The target is a bacterial transcriptional regulator of the Rrf2 family. The site is a mostly helical patch, where residues near the start of the target chain lie beside a later helix and the loop leading into it. The binder is a helical minibinder of 67 residues.

Target sequence: MNVSVKCEYALRAVLDLTLSPGAQPIRIADIATRQKIPQKFLETILADLKKHGFLESRRGAEGGYLLAKAAETITVGQVLRSVEGGRTGRAALEEPGPLGEFWDRVDDAVAGVIDKTTFAELARNWRDRQARYVPNWEI

Starting binder sequence: HLTLRESMDALEQVLTEGGPGYAERLERAYQRARRAYRREPASPEEARRFHALEQMYRFMAAREAAQ

Predicted starting complex, target first:
């Protein structure tokens, strides 16, 4: 599955906000620095994610972005479809016959993964790996 | 003449800063990077970076044209 740079950065942005502690809005510049995304480009991505109901924003000096809904309810597939602005997968190629049926099965397998993977799960798996990689915590 | 790395750094800086004259600065920075990409053999890493910057340019340029 080919993922555009916009989609990749959208996933990074949502995960960054999921991993951020507390309920405080996160500044755009902080997300851009952590995720290595050009800030002007990130601004357009965050605006699109807000438009689709994944994020909300706060104005003012302590403003920024935060998740608009629980990370347990946001799947990778939802974000990808919103950001692509259209259809994803190989079904859009309209290949007929046995090859078309094969590509439909590939699309279904991909959909099965992305539609069942939440950002809460991604964040949990990441935190679990971080804990395993720090062998001497008692210091 | 900027190297490929220098031209990609400049394009990334425009994509980071925004600001006045954005459409013209974006176009100039992209064309410099594209010309440098044509002149120099690129490592796999440089090629990946250039194509990522090119995707960002195409998206942002399209937004500027629609305004």
């Amino acid at each position: 599955m080919n993922v555009s740079v916009k989609c990749e950065y959208a996933l990074r942005a949502v995960l960054d906000l999921t991993l951020s502690p507390g309920a405080q809005p996160i500044r755009i510049a902080d997300i851009a620095t952590r995720q290595k995304i050009p800030q002007k480009f990130l601004e357009t991505i965050l605006a699109d994610l807000k438009k689709h109901g994944f994020l909300e924003s706060r104005r003012g000096a302590e403003g920024g972005y935060l998740l608009a809904k629980a990370a347990e309810t946001i799947t990778v597939g939802q974000v990808l479809r919103s950001v692509e602005g259209g259809r994803t997968g190989r079904a859009a190629l309209e290949e007929p016959g046995p090859l078309g049926e094969f590509w439909d099965r590939v699309d279904d397998a991909v959909a099965g993964v992305i539609d069942k993977t939440t950002f809460a799960e991604l964040a949990r798996n990441w935190r679990d790996r971080q804990a395993r990689y720090v062998p001497n915590w008692e210091i | 003449h900027l190297t490929l790395r220098e031209s990609m750094d400049a394009l990334e800086q425009v994509l980071t800063e925004g600001g006045p004259g954005y459409a013209e600065r974006l176009e100039r920075a992209y064309q410099r990077a594209r010309r440098a990409y044509r002149r120099e053999p690129a490592s796999p890493e440089e090629a990946r970076r250039f194509h990522a910057l090119e995707q960002m340019y195409r998206f942002m340029a399209a937004r500027e044209a629609a305004q």

On the target, the site includes V5, K6, Y9, Q39, K40, F41, T44 and D48 in helices, and S4, I37 and P38 in loops. All structures and outcomes here are computed, not measured by experiment. Each design makes a change to the parent, meaning the best design so far, and is compared with it.

Does Q55→L leave the binder's predicted binding better or worse than the parent's?

Far worse. In the parent, Q55 on the binder's third helix rests against target V5 and forms a hydrogen bond to its backbone. Leucine offers a nonpolar surface but has no side-chain group that can make this bond, which may explain the loss. The variant has no reliably modelled bound position, and Q55 stays.

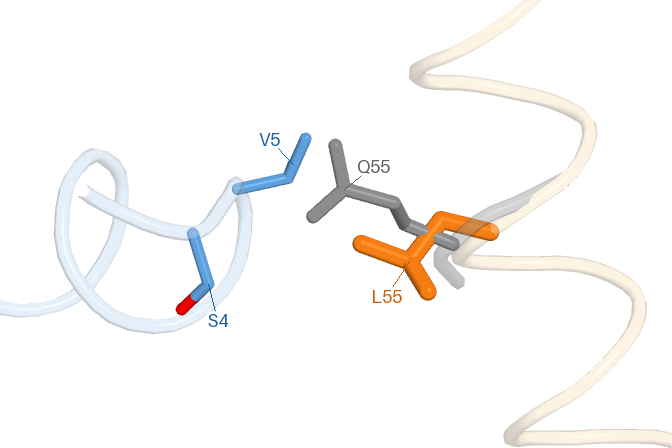
Q55→L beside target S4 and V5, with the old side chain in gray, the new one in orange and target residues in blue. Here and below, any dashes link polar atoms that lie close in one sampled model; the text goes by what most predictions agree on, which may be fewer bonds.

Is the T16→S variant expected to be worse at binding the target than the parent?

No, it is about equivalent. T16, on the binder's first helix, makes a backbone-to-backbone hydrogen bond with target K40. Serine, which lacks threonine's methyl group, keeps that bond, touches target P38 and hydrogen-bonds to the backbone of target Q39. The added contacts bring no clear advantage, so the parent is retained.

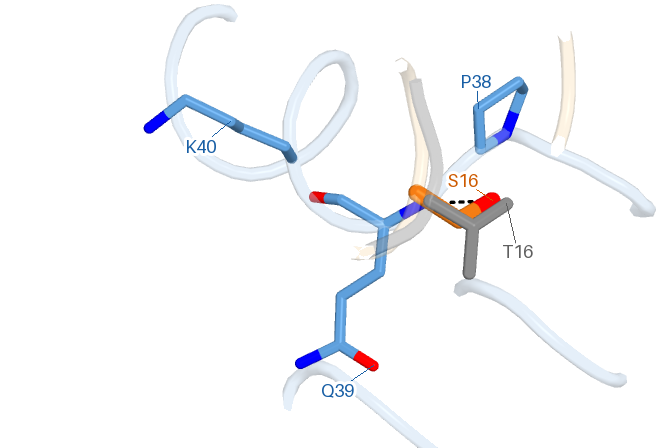
T16→S with target P38, Q39 and K40.

What does Y22→A do to predicted binding?

It impairs it severely. Y22, on the binder's second helix, lies against target K40. An aromatic ring can cover the hydrocarbon stretch of a lysine side chain, whereas alanine is probably too small to reach it. The variant cannot be placed on the target with confidence, and the change is dropped.

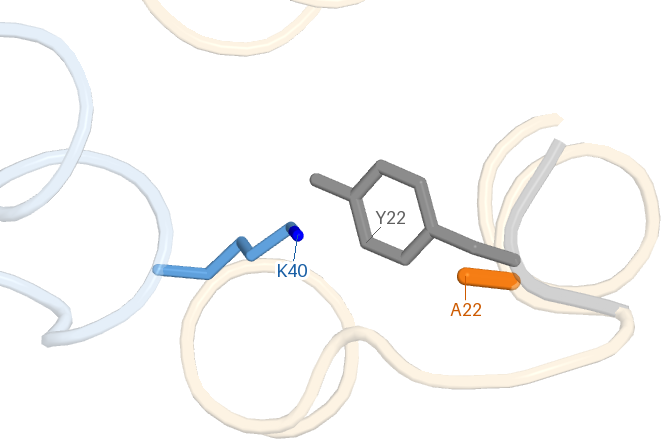
Y22→A near target K40, with the variant laid onto the parent's pose.

Which verdict describes the predicted binding consequence of L15→Y?

Decline. The drop is large. L15, on the binder's first helix, fits against target P38 while its backbone hydrogen-bonds to the backbones of target K40 and F41. Such a close approach may leave little room for tyrosine's larger, rigid ring, though no dependable complex emerges to confirm this. Leucine stays.

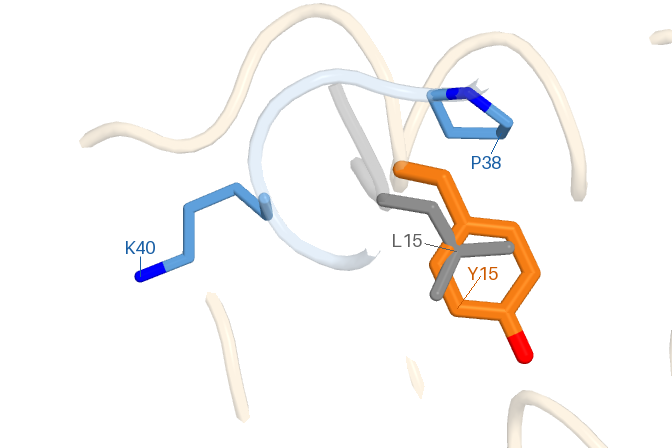
L15→Y with target P38 and K40.

Is the T16→D variant modelled as a stronger binder than the parent?

Yes, stronger. Aspartate keeps threonine's backbone bond to target K40, and adds contact with target P38 and a hydrogen bond to the backbone of target Q39. Serine makes the same contacts without the gain, so these alone do not explain it. A short, negatively charged side chain may suit the start of the target helix, where exposed backbone NH groups carry partial positive charge. This design becomes the parent.

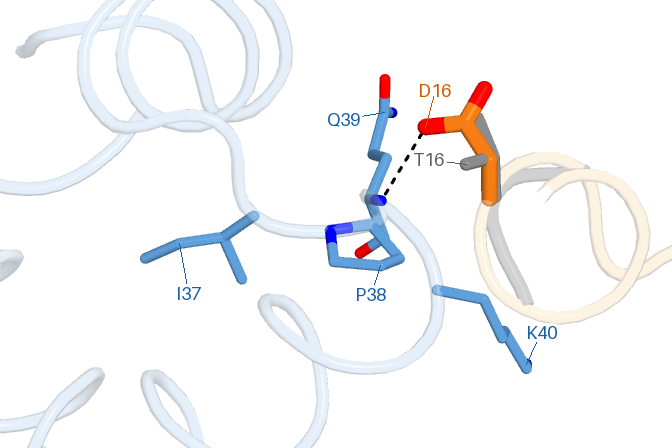
T16→D with target I37, P38, Q39 and K40.

Is the R32→E variant predicted to bind the target more strongly?

Yes, it appears to bind more strongly. Position 32 is on the binder's second helix, and neither arginine nor glutamate touches the target consistently, so contacts offer no explanation. Reversing the charge might ease repulsion among the binder's nearby arginines or favor the approach to a site bearing lysines. E32 is carried forward along with D16.

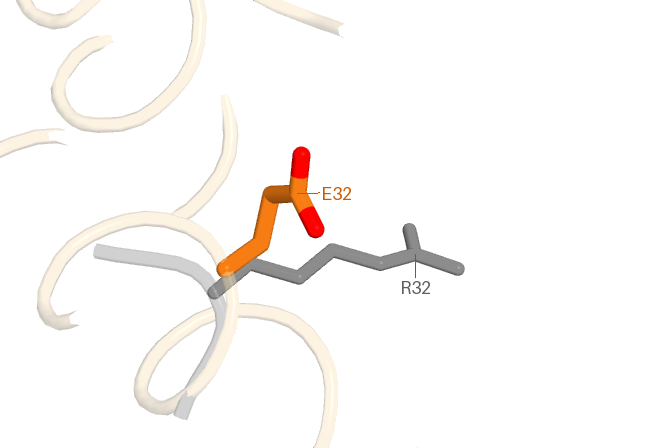
R32→E, with no target residue close enough to be drawn.

Does F59→D make predicted binding better or worse than the parent's?

Much worse. F59, on the binder's third helix, presses against target K6 and F41. Aspartate still touches F41 and forms a salt bridge with K6, while binder R63 gains a salt bridge with target D48. These charge pairs apparently cannot make up for the ring's broad nonpolar surface, and the parent keeps F59.

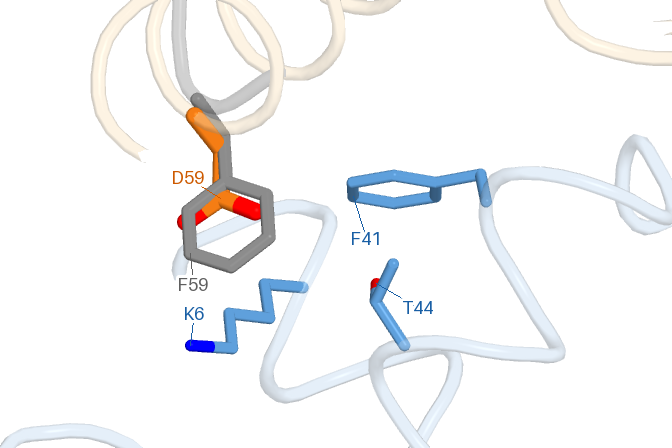
F59→D with target K6, F41 and T44.

Is the R63→I variant computed to be worse at binding than the parent?

Yes, far worse. R63, on the binder's third helix, leans on target T44, and isoleucine does too, so the contacts leave the drop unexplained. A branched, nonpolar side chain may be less suited to this spot near the helix end than a flexible, polar one. The change is discarded.

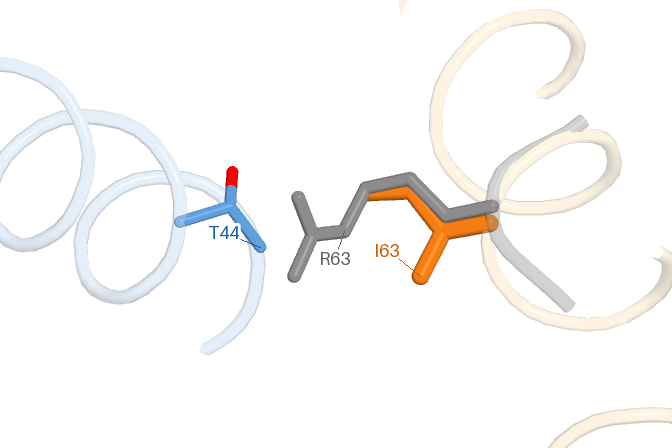
R63→I beside target T44.

What effect is Y22→F expected to have on binding?

It enhances it. Phenylalanine on the binder's second helix lies against target K40, just as tyrosine does. Together with the alanine result, this suggests that the ring is the useful part. The contacts do not show why removing the hydroxyl helps, though partly burying an unpaired polar group can be costly. F22 joins D16 and E32 in the parent.

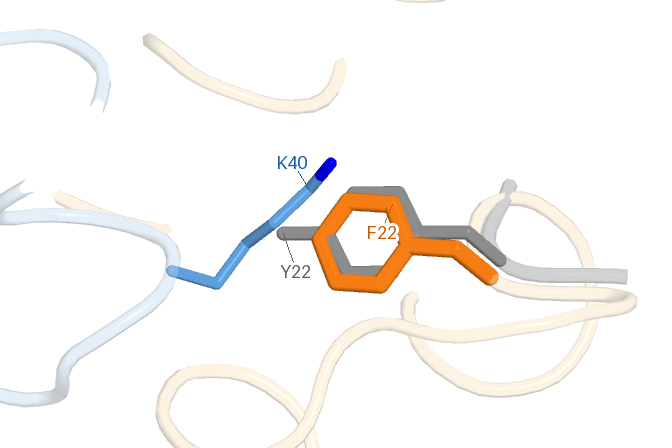
Y22→F beside target K40.

What is the predicted binding consequence of M60→F?

Negligible. M60, on the binder's third helix, meets target K40, F41 and T44, and phenylalanine reaches the same residues. Elsewhere, binder L15 loses its backbone bond to target F41, and binder D16 loses both its contact with target P38 and its backbone bond to target K40. The ring may pack well enough to offset a disturbance of the first helix. With no clear gain, M60 stays.

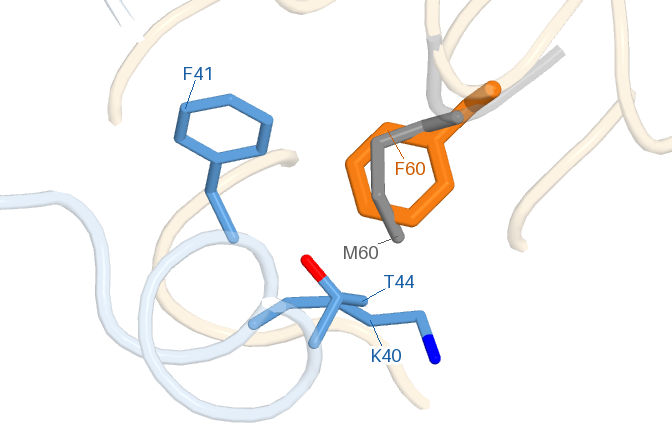
M60→F with target K40, F41 and T44.

With F22 now in place, is the F59→D variant expected to be a stronger binder than the parent?

No, much weaker. Aspartate again trades the ring's packing against target K6 for a salt bridge and stays in touch with target F41. This time binder R63 also comes close to target K6, bringing positive charges together. Since the change fares badly in both parents, loss of the ring is the likelier common cause. F59 is kept.

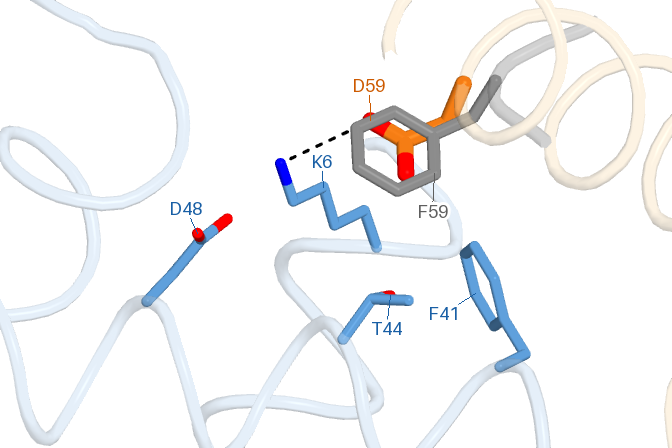
F59→D with target K6, F41, T44 and D48.

Is the L15→D variant predicted to bind the target more strongly?

No, it appears to bind far more weakly. Leucine provides a nonpolar partner for target P38, right where the binder's backbone meets target K40 and F41. Aspartate would probably have to shed water to sit there, while offering less packing surface. Its contacts are unknown because the modelled complex is too uncertain, and the parent stands.

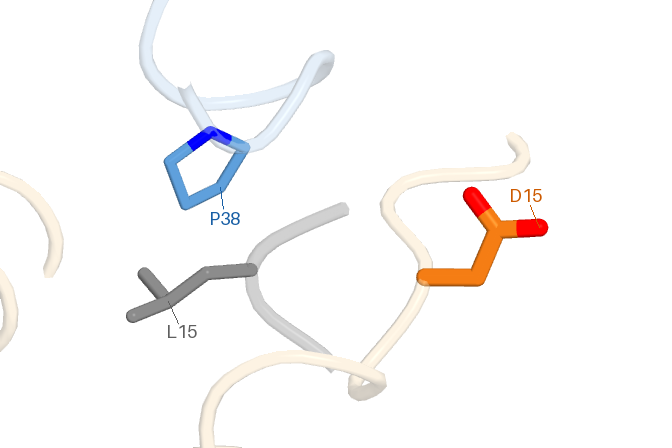
L15→D near target P38, with the variant laid onto the parent's pose.

Does L15→K leave modelled binding better or worse than the parent's?

Far worse. Lysine has a longer hydrocarbon stretch than aspartate, but it too gives no trustworthy bound arrangement. With either charge and a bulky ring all disfavored, the space beside target P38 seems to call for leucine's combination of moderate size and nonpolar character. L15 remains.

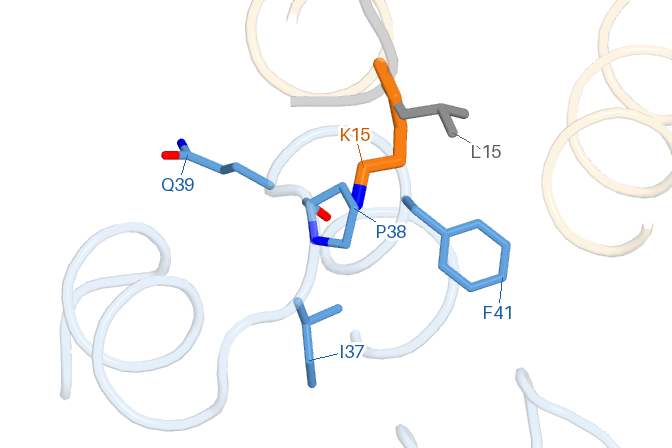
L15→K with target I37, P38, Q39 and F41, the variant overlaid on the parent's pose.

What does M56→I do to computed binding?

It impairs it greatly. M56, on the binder's third helix, spans both parts of the site, touching target V5 and Y9 as well as P38 and F41. Isoleucine no longer reaches Y9. Binder L15 also loses its backbone bond to target F41, and binder D16 loses its contact with target P38 and its backbone bond to target K40. Those same first-helix losses are tolerated with M60→F, so methionine's reach and unbranched shape probably matter in themselves. M56 stays.

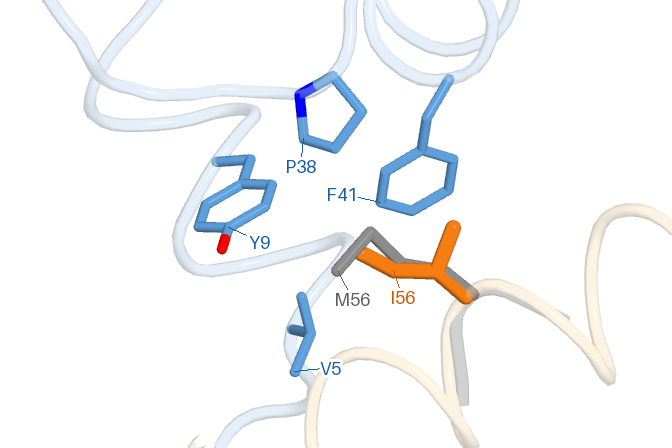
M56→I with target V5, Y9, P38 and F41.

Which word sums up the expected binding consequence of D16→F?

Decline. It is a steep one. In the parent, D16 sits against target P38 and bonds to the backbones of target Q39 and K40. Phenylalanine lacks aspartate's hydrogen-bonding oxygens and may be too bulky for this junction. No convincing placement on the target is found, and aspartate is retained.

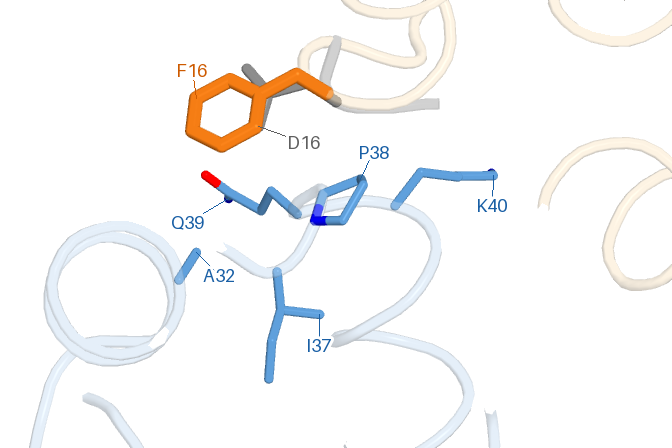
D16→F with target A32, I37, P38, Q39 and K40.

Is the R63→Q variant modelled as a stronger binder than the parent?

No, about equivalent. Arginine rests against target T44, whereas glutamine only grazes it. Neither the positive charge nor close contact with T44 therefore seems essential. Glutamine shares arginine's polarity, flexibility and ease in a helix, which could explain why it is tolerated and isoleucine is not. The parent keeps R63.

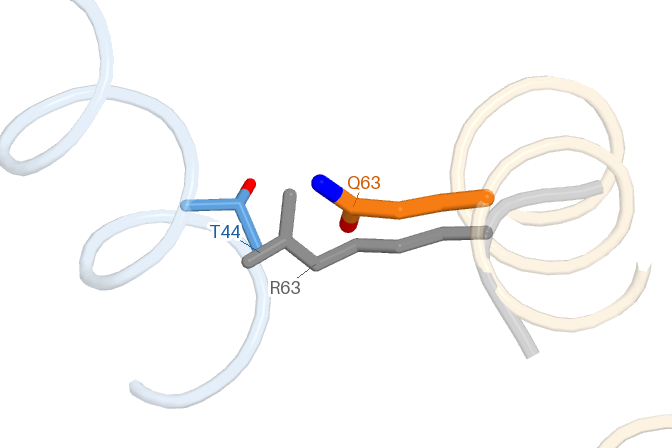
R63→Q beside target T44.

Is the D16→E variant predicted to bind the target more strongly?

No, it appears to bind far more weakly. Glutamate preserves the charge, the contact with target P38 and the bonds to the backbones of target Q39 and K40, and it adds packing against Q39. The contacts thus do not account for the loss. Its extra methylene group may force a strained fit where aspartate sits easily. D16 stays.

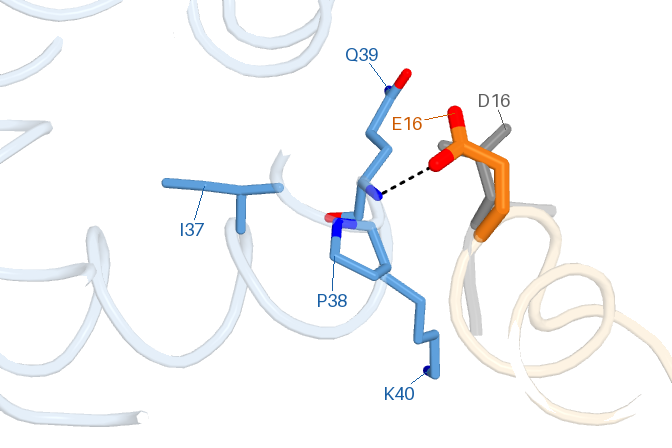
D16→E with target I37, P38, Q39 and K40.

The best design overall is T16→D + Y22→F + R32→E. It is predicted to bind far better than the starting binder, and its interface is modelled with confidence.

Final binder sequence: HLTLRESMDALEQVLDEGGPGFAERLERAYQEARRAYRREPASPEEARRFHALEQMYRFMAAREAAQ

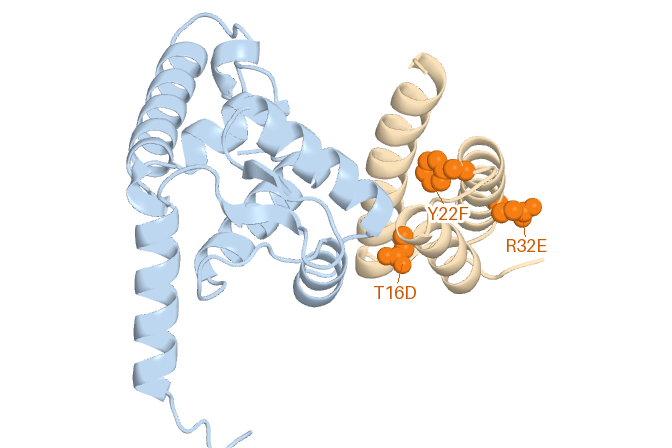
The whole final complex, with the target in pale blue, the binder in pale orange and the side chains from T16→D + Y22→F + R32→E as orange spheres.

Against this target, the predictions favor a binder whose first helix meets the backbone of target Q39, K40 and F41. Binder position 15 does best with leucine against target P38, and position 16 with aspartate, apparently for its short length as well as its charge. On the second helix, they favor a ring at position 22 against target K40, with phenylalanine ahead of tyrosine. They also prefer glutamate to arginine at position 32, despite its lack of steady contact.

On the binder's third helix, the predictions favor glutamine at 55 to bond with the backbone of target V5, methionine at 56 to span the site, and phenylalanine at 59 against target K6 and F41. Position 60 accepts methionine or phenylalanine, and position 63 arginine or glutamine. The choices to avoid are tyrosine or a charge at 15, phenylalanine or glutamate at 16, alanine at 22, leucine at 55, isoleucine at 56 or 63, and aspartate at 59, even though it gains a salt bridge.